Point mutations in a minibinder against MraZ

The target was the transcriptional regulator MraZ from Gammaproteobacteria: MFRGIAEITLDAKGRFALPTRHRAAVQTACQGHLVCTLDIMDSCLLLYPLPEWERVESNLASAPNMNAMARDMQRWLIGHATEIDVDAQGRLLLPSPLRNAVKLDRNMVMFGQGRRFELWAAEVWAERSEQMRAKPFDPNAPELPDALRNFSL

The starting design was a 92-residue minibinder: DLEELADKFFKMQSELQTAYRQAKKDGSGKPELKKLFGELKNAVKEYKKKVEEEKEKGEDGEEDKEKIKKYEKSLYVMKIAIDVLEEQIDAL

This is the structural model for those sequences.
Amino acid sequence: MFRGIAEITLDAKGRFALPTRHRAAVQTACQGHLVCTLDIMDSCLLLYPLPEWERVESNLASAPNMNAMARDMQRWLIGHATEIDVDAQGRLLLPSPLRNAVKLDRNMVMFGQGRRFELWAAEVWAERSEQMRAKPFDPNAPELPDALRNFSL
Amino acid sequence: DLEELADKFFKMQSELQTAYRQAKKDGSGKPELKKLFGELKNAVKEYKKKVEEEKEKGEDGEEDKEKIKKYEKSLYVMKIAIDVLEEQIDAL
Repeated sequence: MFRGIAEITLDAKGRFALPTRHRAAVQTACQGHLVCTLDIMDSCLLLYPLPEWERVESNLASAPNMNAMARDMQRWLIGHATEIDVDAQGRLLLPSPLRNAVKLDRNMVMFGQGRRFELWAAEVWAERSEQMRAKPFDPNAPELPDALRNFSL
Repeated sequence: DLEELADKFFKMQSELQTAYRQAKKDGSGKPELKKLFGELKNAVKEYKKKVEEEKEKGEDGEEDKEKIKKYEKSLYVMKIAIDVLEEQIDAL
């Protein structure tokens, strides 16, 4: 659904223009209504079309609350969730506390990741990319899901 | 206890977000929205106080340290949630 990487610019008020290649898909999926939240694993923001967020939120709410990890995930993801809307100029305004939490500044990178986007500060992504290259993927790692062990590109 | 206080906070947050959407849509209910936000801020202050009390009671132990880390993570989420709501309400 959403694919590829875009370099984007955040203005002084915390707005950025949704890349043109995503505008039709975002309009179709959610009429410009999105949810922004803070990722658990990486220092980036997650950006979901509202219907996809509602599906994710429902799945989290259905998880047994007796599992401490599931409860922590619910509190983190739902607690940081903020609705944002594409404006008439095709821009999105990111709440400043969320921008600050992941050190977003003028230079951002936006990733299409299937049903959602990731937003990274360009410098944070550059460091993360270097770490990923420094730790090559181990096809024999015991934590690797079985579906990926025999995966060929 | 701290788990109940956290659940209360996140329930209040959800109700406040609903009230915010209505106020943004038609301008209704701004005084009630501000009252609810004040109550939410008080809830996080109570949670923070209880977390500090638990830290003072804690003995050296892996289980106690992990529990405190969990409480502090919830407090982090609450603080950001408060800051986002404050920014949104101030912009109304």

The site on MraZ included a helix bearing Arg71, Asp72, Arg75, Trp76, Gly79 and His80, the adjoining stretch from Ala81 to Glu83, and a patch from Pro95 to Leu98. The binder met it with helices 1 and 3. Helix 1 made mostly polar contacts, while helix 3 ran from target Asp72, past Trp76 and His80, to Ser96 and Pro97. All structures and binding effects described here were computed, not observed.

1. Gln13 to His — predicted call: worse than the starting design. On binder helix 1, Gln13 had rested against target Gly79 and hydrogen-bonded to its backbone. Histidine kept the packing but lost the bond, probably because its shorter, stiffer side chain could not place a donor as the glutamine amide did.

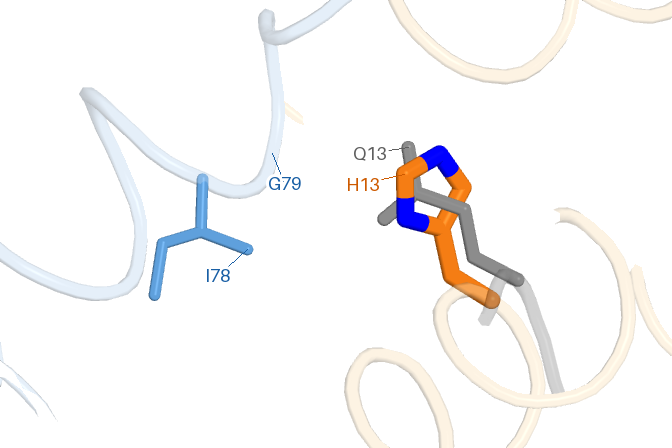
Gln13 to His beside target Ile78 and Gly79, with the old side chain in gray, the new one in orange and target residues in blue. In every panel, a dashed line is a polar contact in that particular model; the discussion ignores those that don't recur across predictions.

2. Predicted binding of MraZ deteriorated after Val84 to Thr. This helix 3 valine had sat against target Thr82, Pro95 and Pro97, and threonine lost the Pro97 contact. Binder Glu3 also lost its salt bridge to target Arg71, and binder Tyr76 left target His80. Threonine is close to valine in shape, so its hydroxyl may have been too polar for a proline-lined surface.

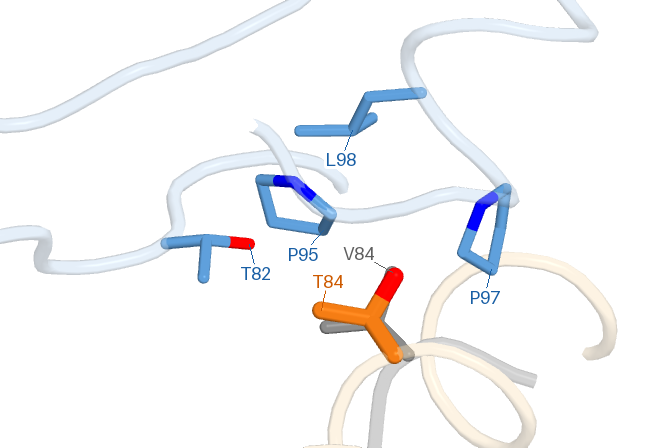
Val84 to Thr among target Thr82, Pro95, Pro97 and Leu98.

3. On this prediction, Glu3 to Leu would make binding weaker. Near the start of binder helix 1, Glu3 had formed salt bridges with target Arg71 and Arg75, whereas leucine only grazed Arg75. A neutral hydrocarbon apparently could not replace a carboxylate beside these positive charges.

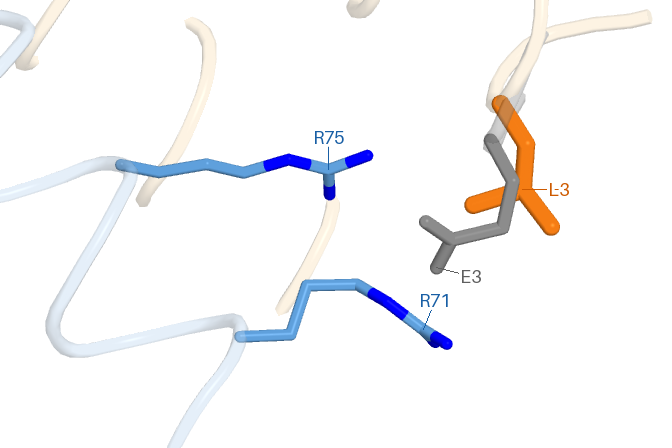
Glu3 to Leu next to target Arg71 and Arg75.

4. In the model, Ile80 to Leu rendered the binder less potent at binding MraZ than the running best. Leucine kept this helix 3 position against target His80 and also reached Pro97, while binder Glu87 gained packing with target Ser96. Binder Tyr76, however, lost contact with target His80. Moving the side chain's branch point may have disturbed the fit around that histidine by more than the added contacts repaid.

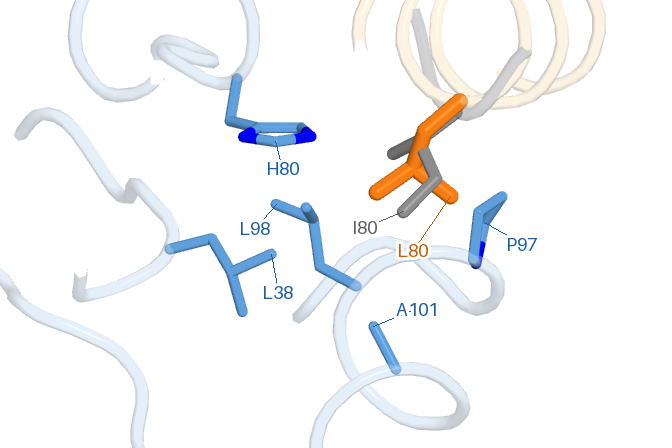
Ile80 to Leu with target Leu38, His80, Pro97, Leu98 and Ala101.

5. The computed outcome of Glu87 to Arg for engagement of the target was a large loss. Late in binder helix 3, Glu87 had hydrogen-bonded to both the backbone and the side chain of target Ser96. The arginine candidate could not be placed reliably, so its contacts were unknown. A carboxylate accepts hydrogen bonds whereas arginine donates them, which suggested that an anchor had been removed.

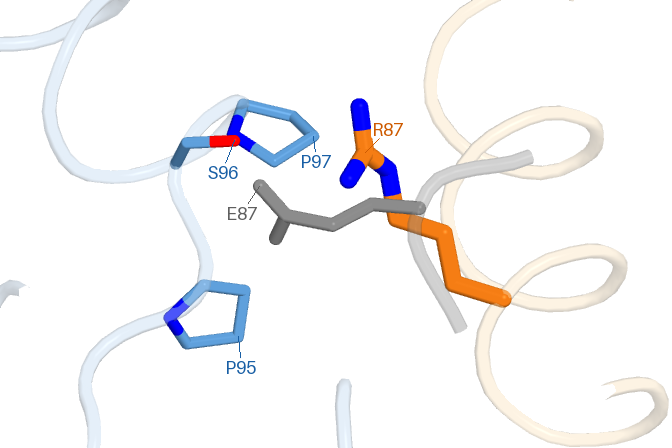
Glu87 to Arg near target Pro95, Ser96 and Pro97.

6. Introduced into the binder, Ile80 to Tyr severely compromised the predicted affinity. Isoleucine had lain against target His80, but with tyrosine the model gave no trustworthy arrangement of the complex. The aromatic ring may have been too bulky for a position where even leucine had been unfavorable.

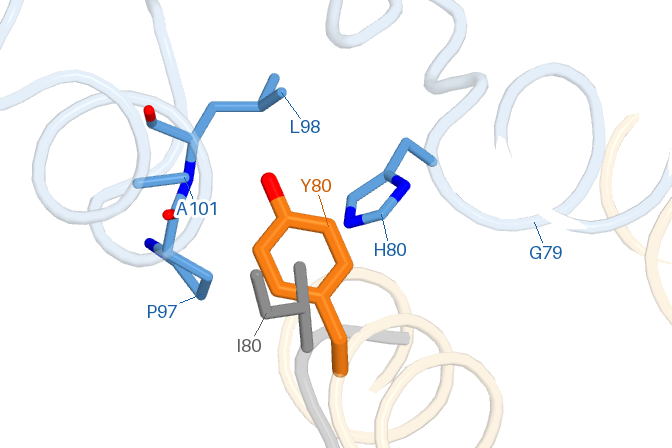
Ile80 to Tyr with target Gly79, His80, Pro97, Leu98 and Ala101.

7. Lys73 to Arg — predicted call: better. On binder helix 3, the lysine had leaned on target Trp76, and arginine exchanged that contact for a salt bridge with target Asp72. Since both residues are positive, the gain probably came from the longer reach of arginine and the good fit of its guanidinium group to a carboxylate. This candidate replaced the starting design as the running best.

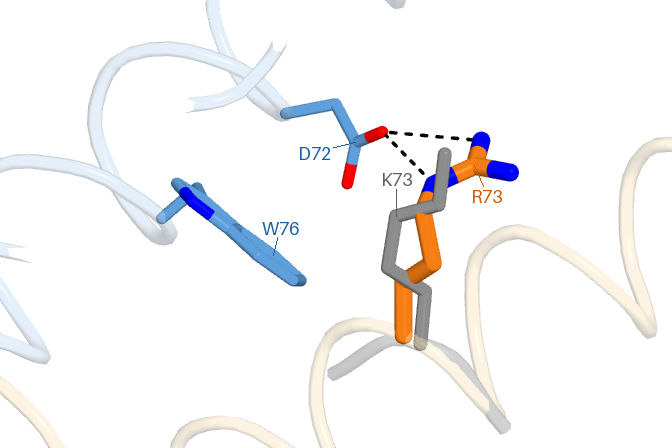
Lys73 to Arg beside target Asp72 and Trp76.

8. Modelled binding deteriorated sharply after Ser74 to Met. The small helix 3 serine had only brushed target Arg75, while methionine pressed against both Asp72 and Arg75. Binder Arg73 lost its salt bridge to target Asp72, and binder Tyr76 came away from target His80. A long nonpolar side chain seemed to crowd this charged region and displace more useful interactions.

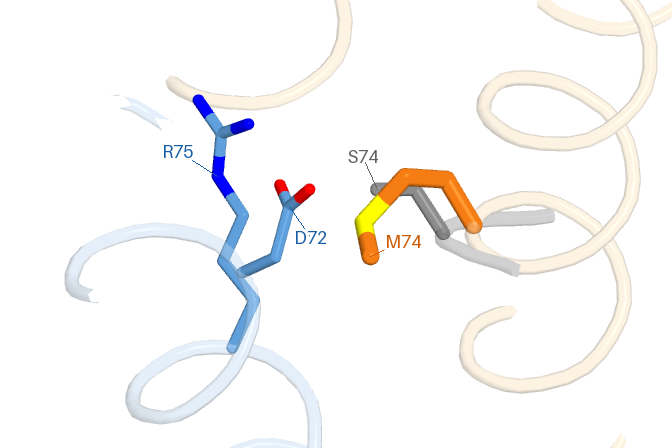
Ser74 to Met next to target Asp72 and Arg75.

9. On this prediction, Lys70 to Asp would leave binding about the same. In the running best, this helix 3 lysine made only marginal contact with target Asp72. Aspartate put a negative charge near that acid, while binder Arg73 gained packing against target Trp76. The two effects may have offset each other, and the mutation was not kept.

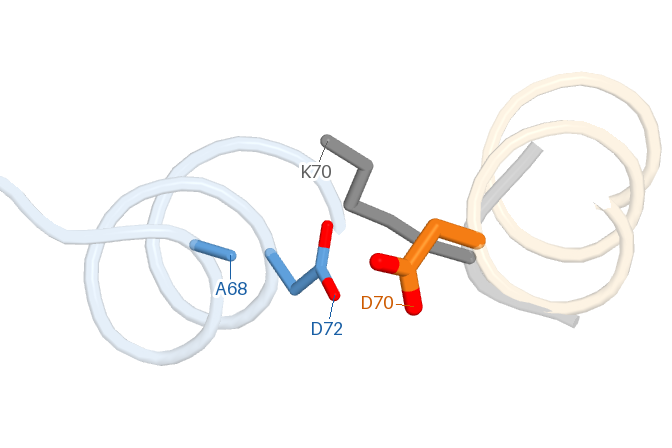
Lys70 to Asp near target Ala68 and Asp72.

10. Lys70 to Arg was predicted to render the binder more potent at binding MraZ than the running best. Arginine lay against target Ala68 and Asp72 and formed a salt bridge with the latter, although it also approached the like charge of target Arg75. Binder Arg73 again gained contact with target Trp76. Because that contact had also appeared with aspartate, without net benefit, the interactions of Arg70 itself were the likelier source of the gain. The candidate, carrying Arg70 and Arg73, became the running best.

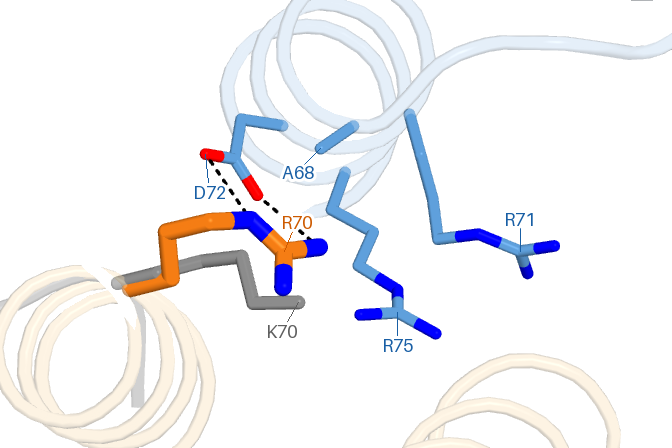
Lys70 to Arg among target Ala68, Arg71, Asp72 and Arg75.

11. The predicted outcome of Gln17 to Thr for engagement of MraZ was essentially no change. On binder helix 1, Gln17 had hydrogen-bonded to the backbone of target Ala81, and the shorter threonine made no lasting contact. Binder Arg21 also stopped packing against target Glu83. The contacts did not explain why these losses cost so little. Gln17 was retained.

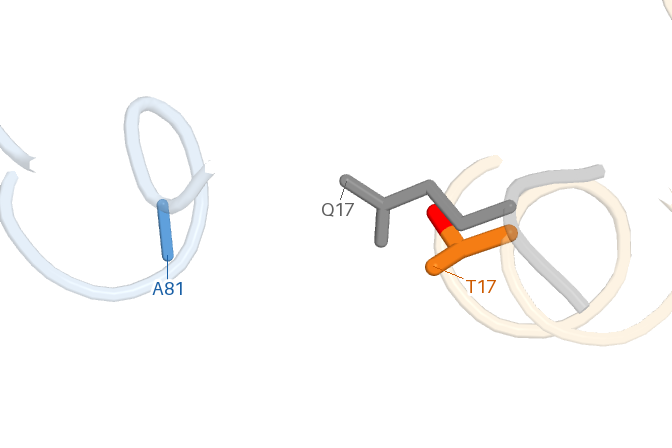
Gln17 to Thr beside target Ala81.

12. Introduced into the running best, Glu3 to Arg compromised the expected affinity. The glutamate had formed salt bridges with target Arg71 and Arg75, along with a backbone hydrogen bond to Arg75. Arginine lost these and set a positive charge near Arg71. Together with the leucine result, this pointed to a need for negative charge at binder position 3.

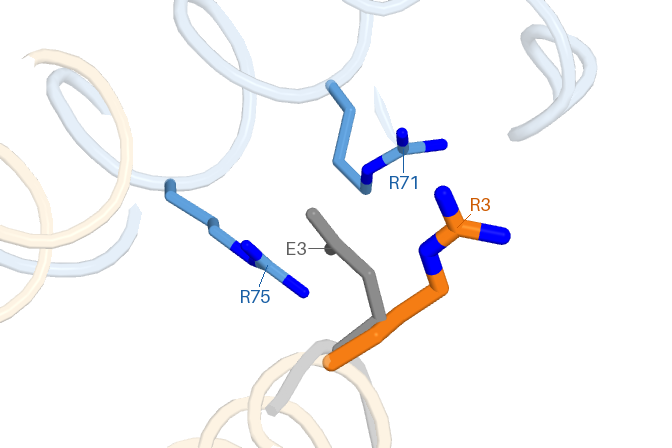
Glu3 to Arg with target Arg71 and Arg75.

13. Asp1 to Gly — predicted call: no appreciable difference. Neither residue, in the loop at the binder's amino terminus, touched MraZ consistently, which probably explained why the charge was dispensable. The running best was unchanged.

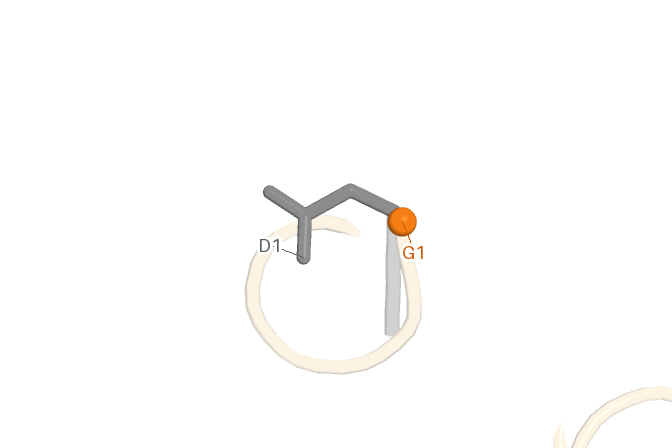
Asp1 to Gly, with no target residue close enough to be drawn.

14. Computed binding remained comparable after Glu66 to Asp. The mutation shortened a side chain on binder helix 3 while preserving its charge, and neither acid held a stable contact with the target. The position appeared to lie outside the interface, and the mutation was not carried forward.

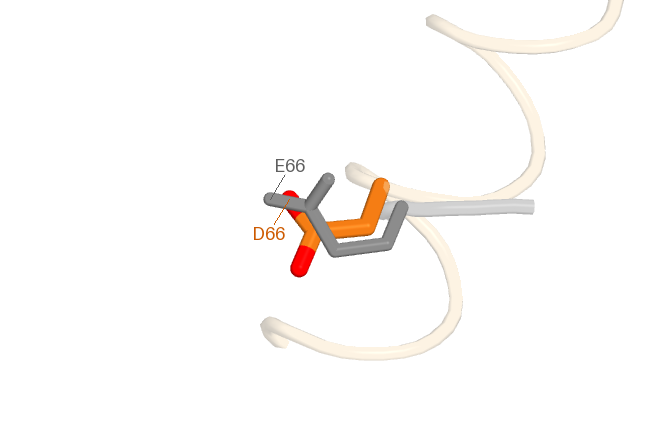
Glu66 to Asp, with no target residue within drawing distance.

15. On this prediction, Val84 to Leu would weaken binding. Leucine kept the valine's contacts with target Thr82, Pro95 and Pro97 and added His80 and Leu98. New hydrogen bonds joined binder Gln13 to the backbone of target Ile78 and binder Gln88 to target Thr82, and binder Ala81 met target Gly79. As with threonine, however, binder Glu3 lost its salt bridge to target Arg71 and binder Tyr76 left target His80. The larger side chain may have shifted the binder into a less favorable seating despite the extra contacts.

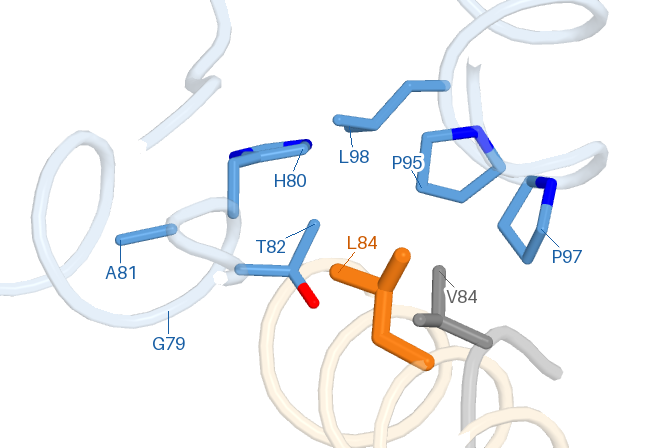
Val84 to Leu among target Gly79, His80, Ala81, Thr82, Pro95, Pro97 and Leu98.

16. Relative to the running best, Arg73 to Tyr was expected to render the binder less potent at binding MraZ. Arg73 had combined a salt bridge to target Asp72 with packing against target Trp76. Tyrosine touched both residues but had no charge to pair with the aspartate. That loss apparently outweighed a new contact between binder Val84 and target Leu98.

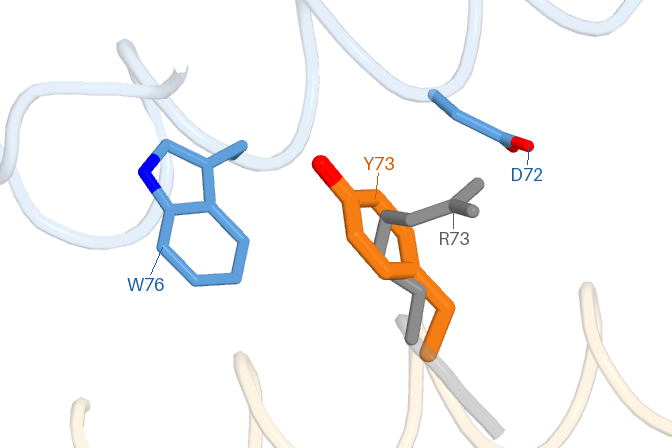
Arg73 to Tyr beside target Asp72 and Trp76.

The best design overall was candidate 10, which combined Lys70 to Arg with Lys73 to Arg. Its interface was modelled with confidence, and it was predicted to bind far better than the starting design.

Its sequence was: DLEELADKFFKMQSELQTAYRQAKKDGSGKPELKKLFGELKNAVKEYKKKVEEEKEKGEDGEEDKEKIKRYERSLYVMKIAIDVLEEQIDAL

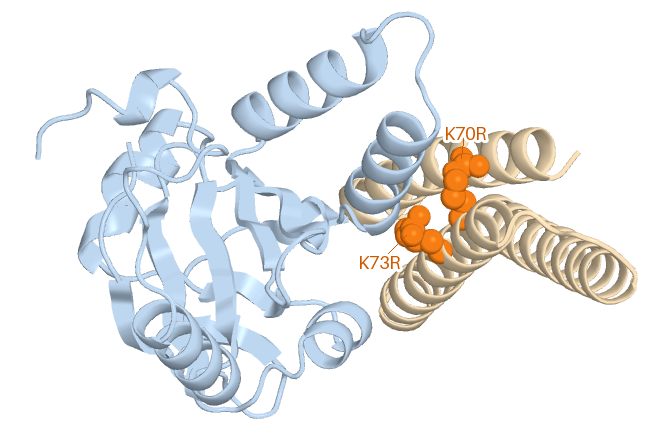
The final complex, with MraZ in pale blue, the binder in pale orange and the mutated side chains, Arg70 and Arg73, as orange spheres.

The predictions favored a binder that matched the local charges of the MraZ helix: arginines at binder positions 70 and 73 for target Asp72, and glutamate at position 3 for target Arg71 and Arg75. They also favored Gln13 for its hydrogen bond to the backbone of target Gly79, and Glu87 for its bonds to target Ser96. For nonpolar packing they preferred beta-branched side chains, with binder Ile80 against target His80 and binder Val84 against target Thr82, Pro95 and Pro97. Binder Asp7, Phe10, Arg21, Tyr76, Val77 and Asp83 also lined the interface but were not varied, and the mutations tried at positions 1, 17 and 66 made little difference.

The predictions disfavored removing or reversing the charge at binder position 3, reversing it at 87, histidine at 13, tyrosine at 73, a long nonpolar residue at 74, and changes of shape or polarity at 80 and 84. Added contacts alone did not ensure better predicted binding: several poorer candidates gained them while losing an existing salt bridge or the contact between binder Tyr76 and target His80.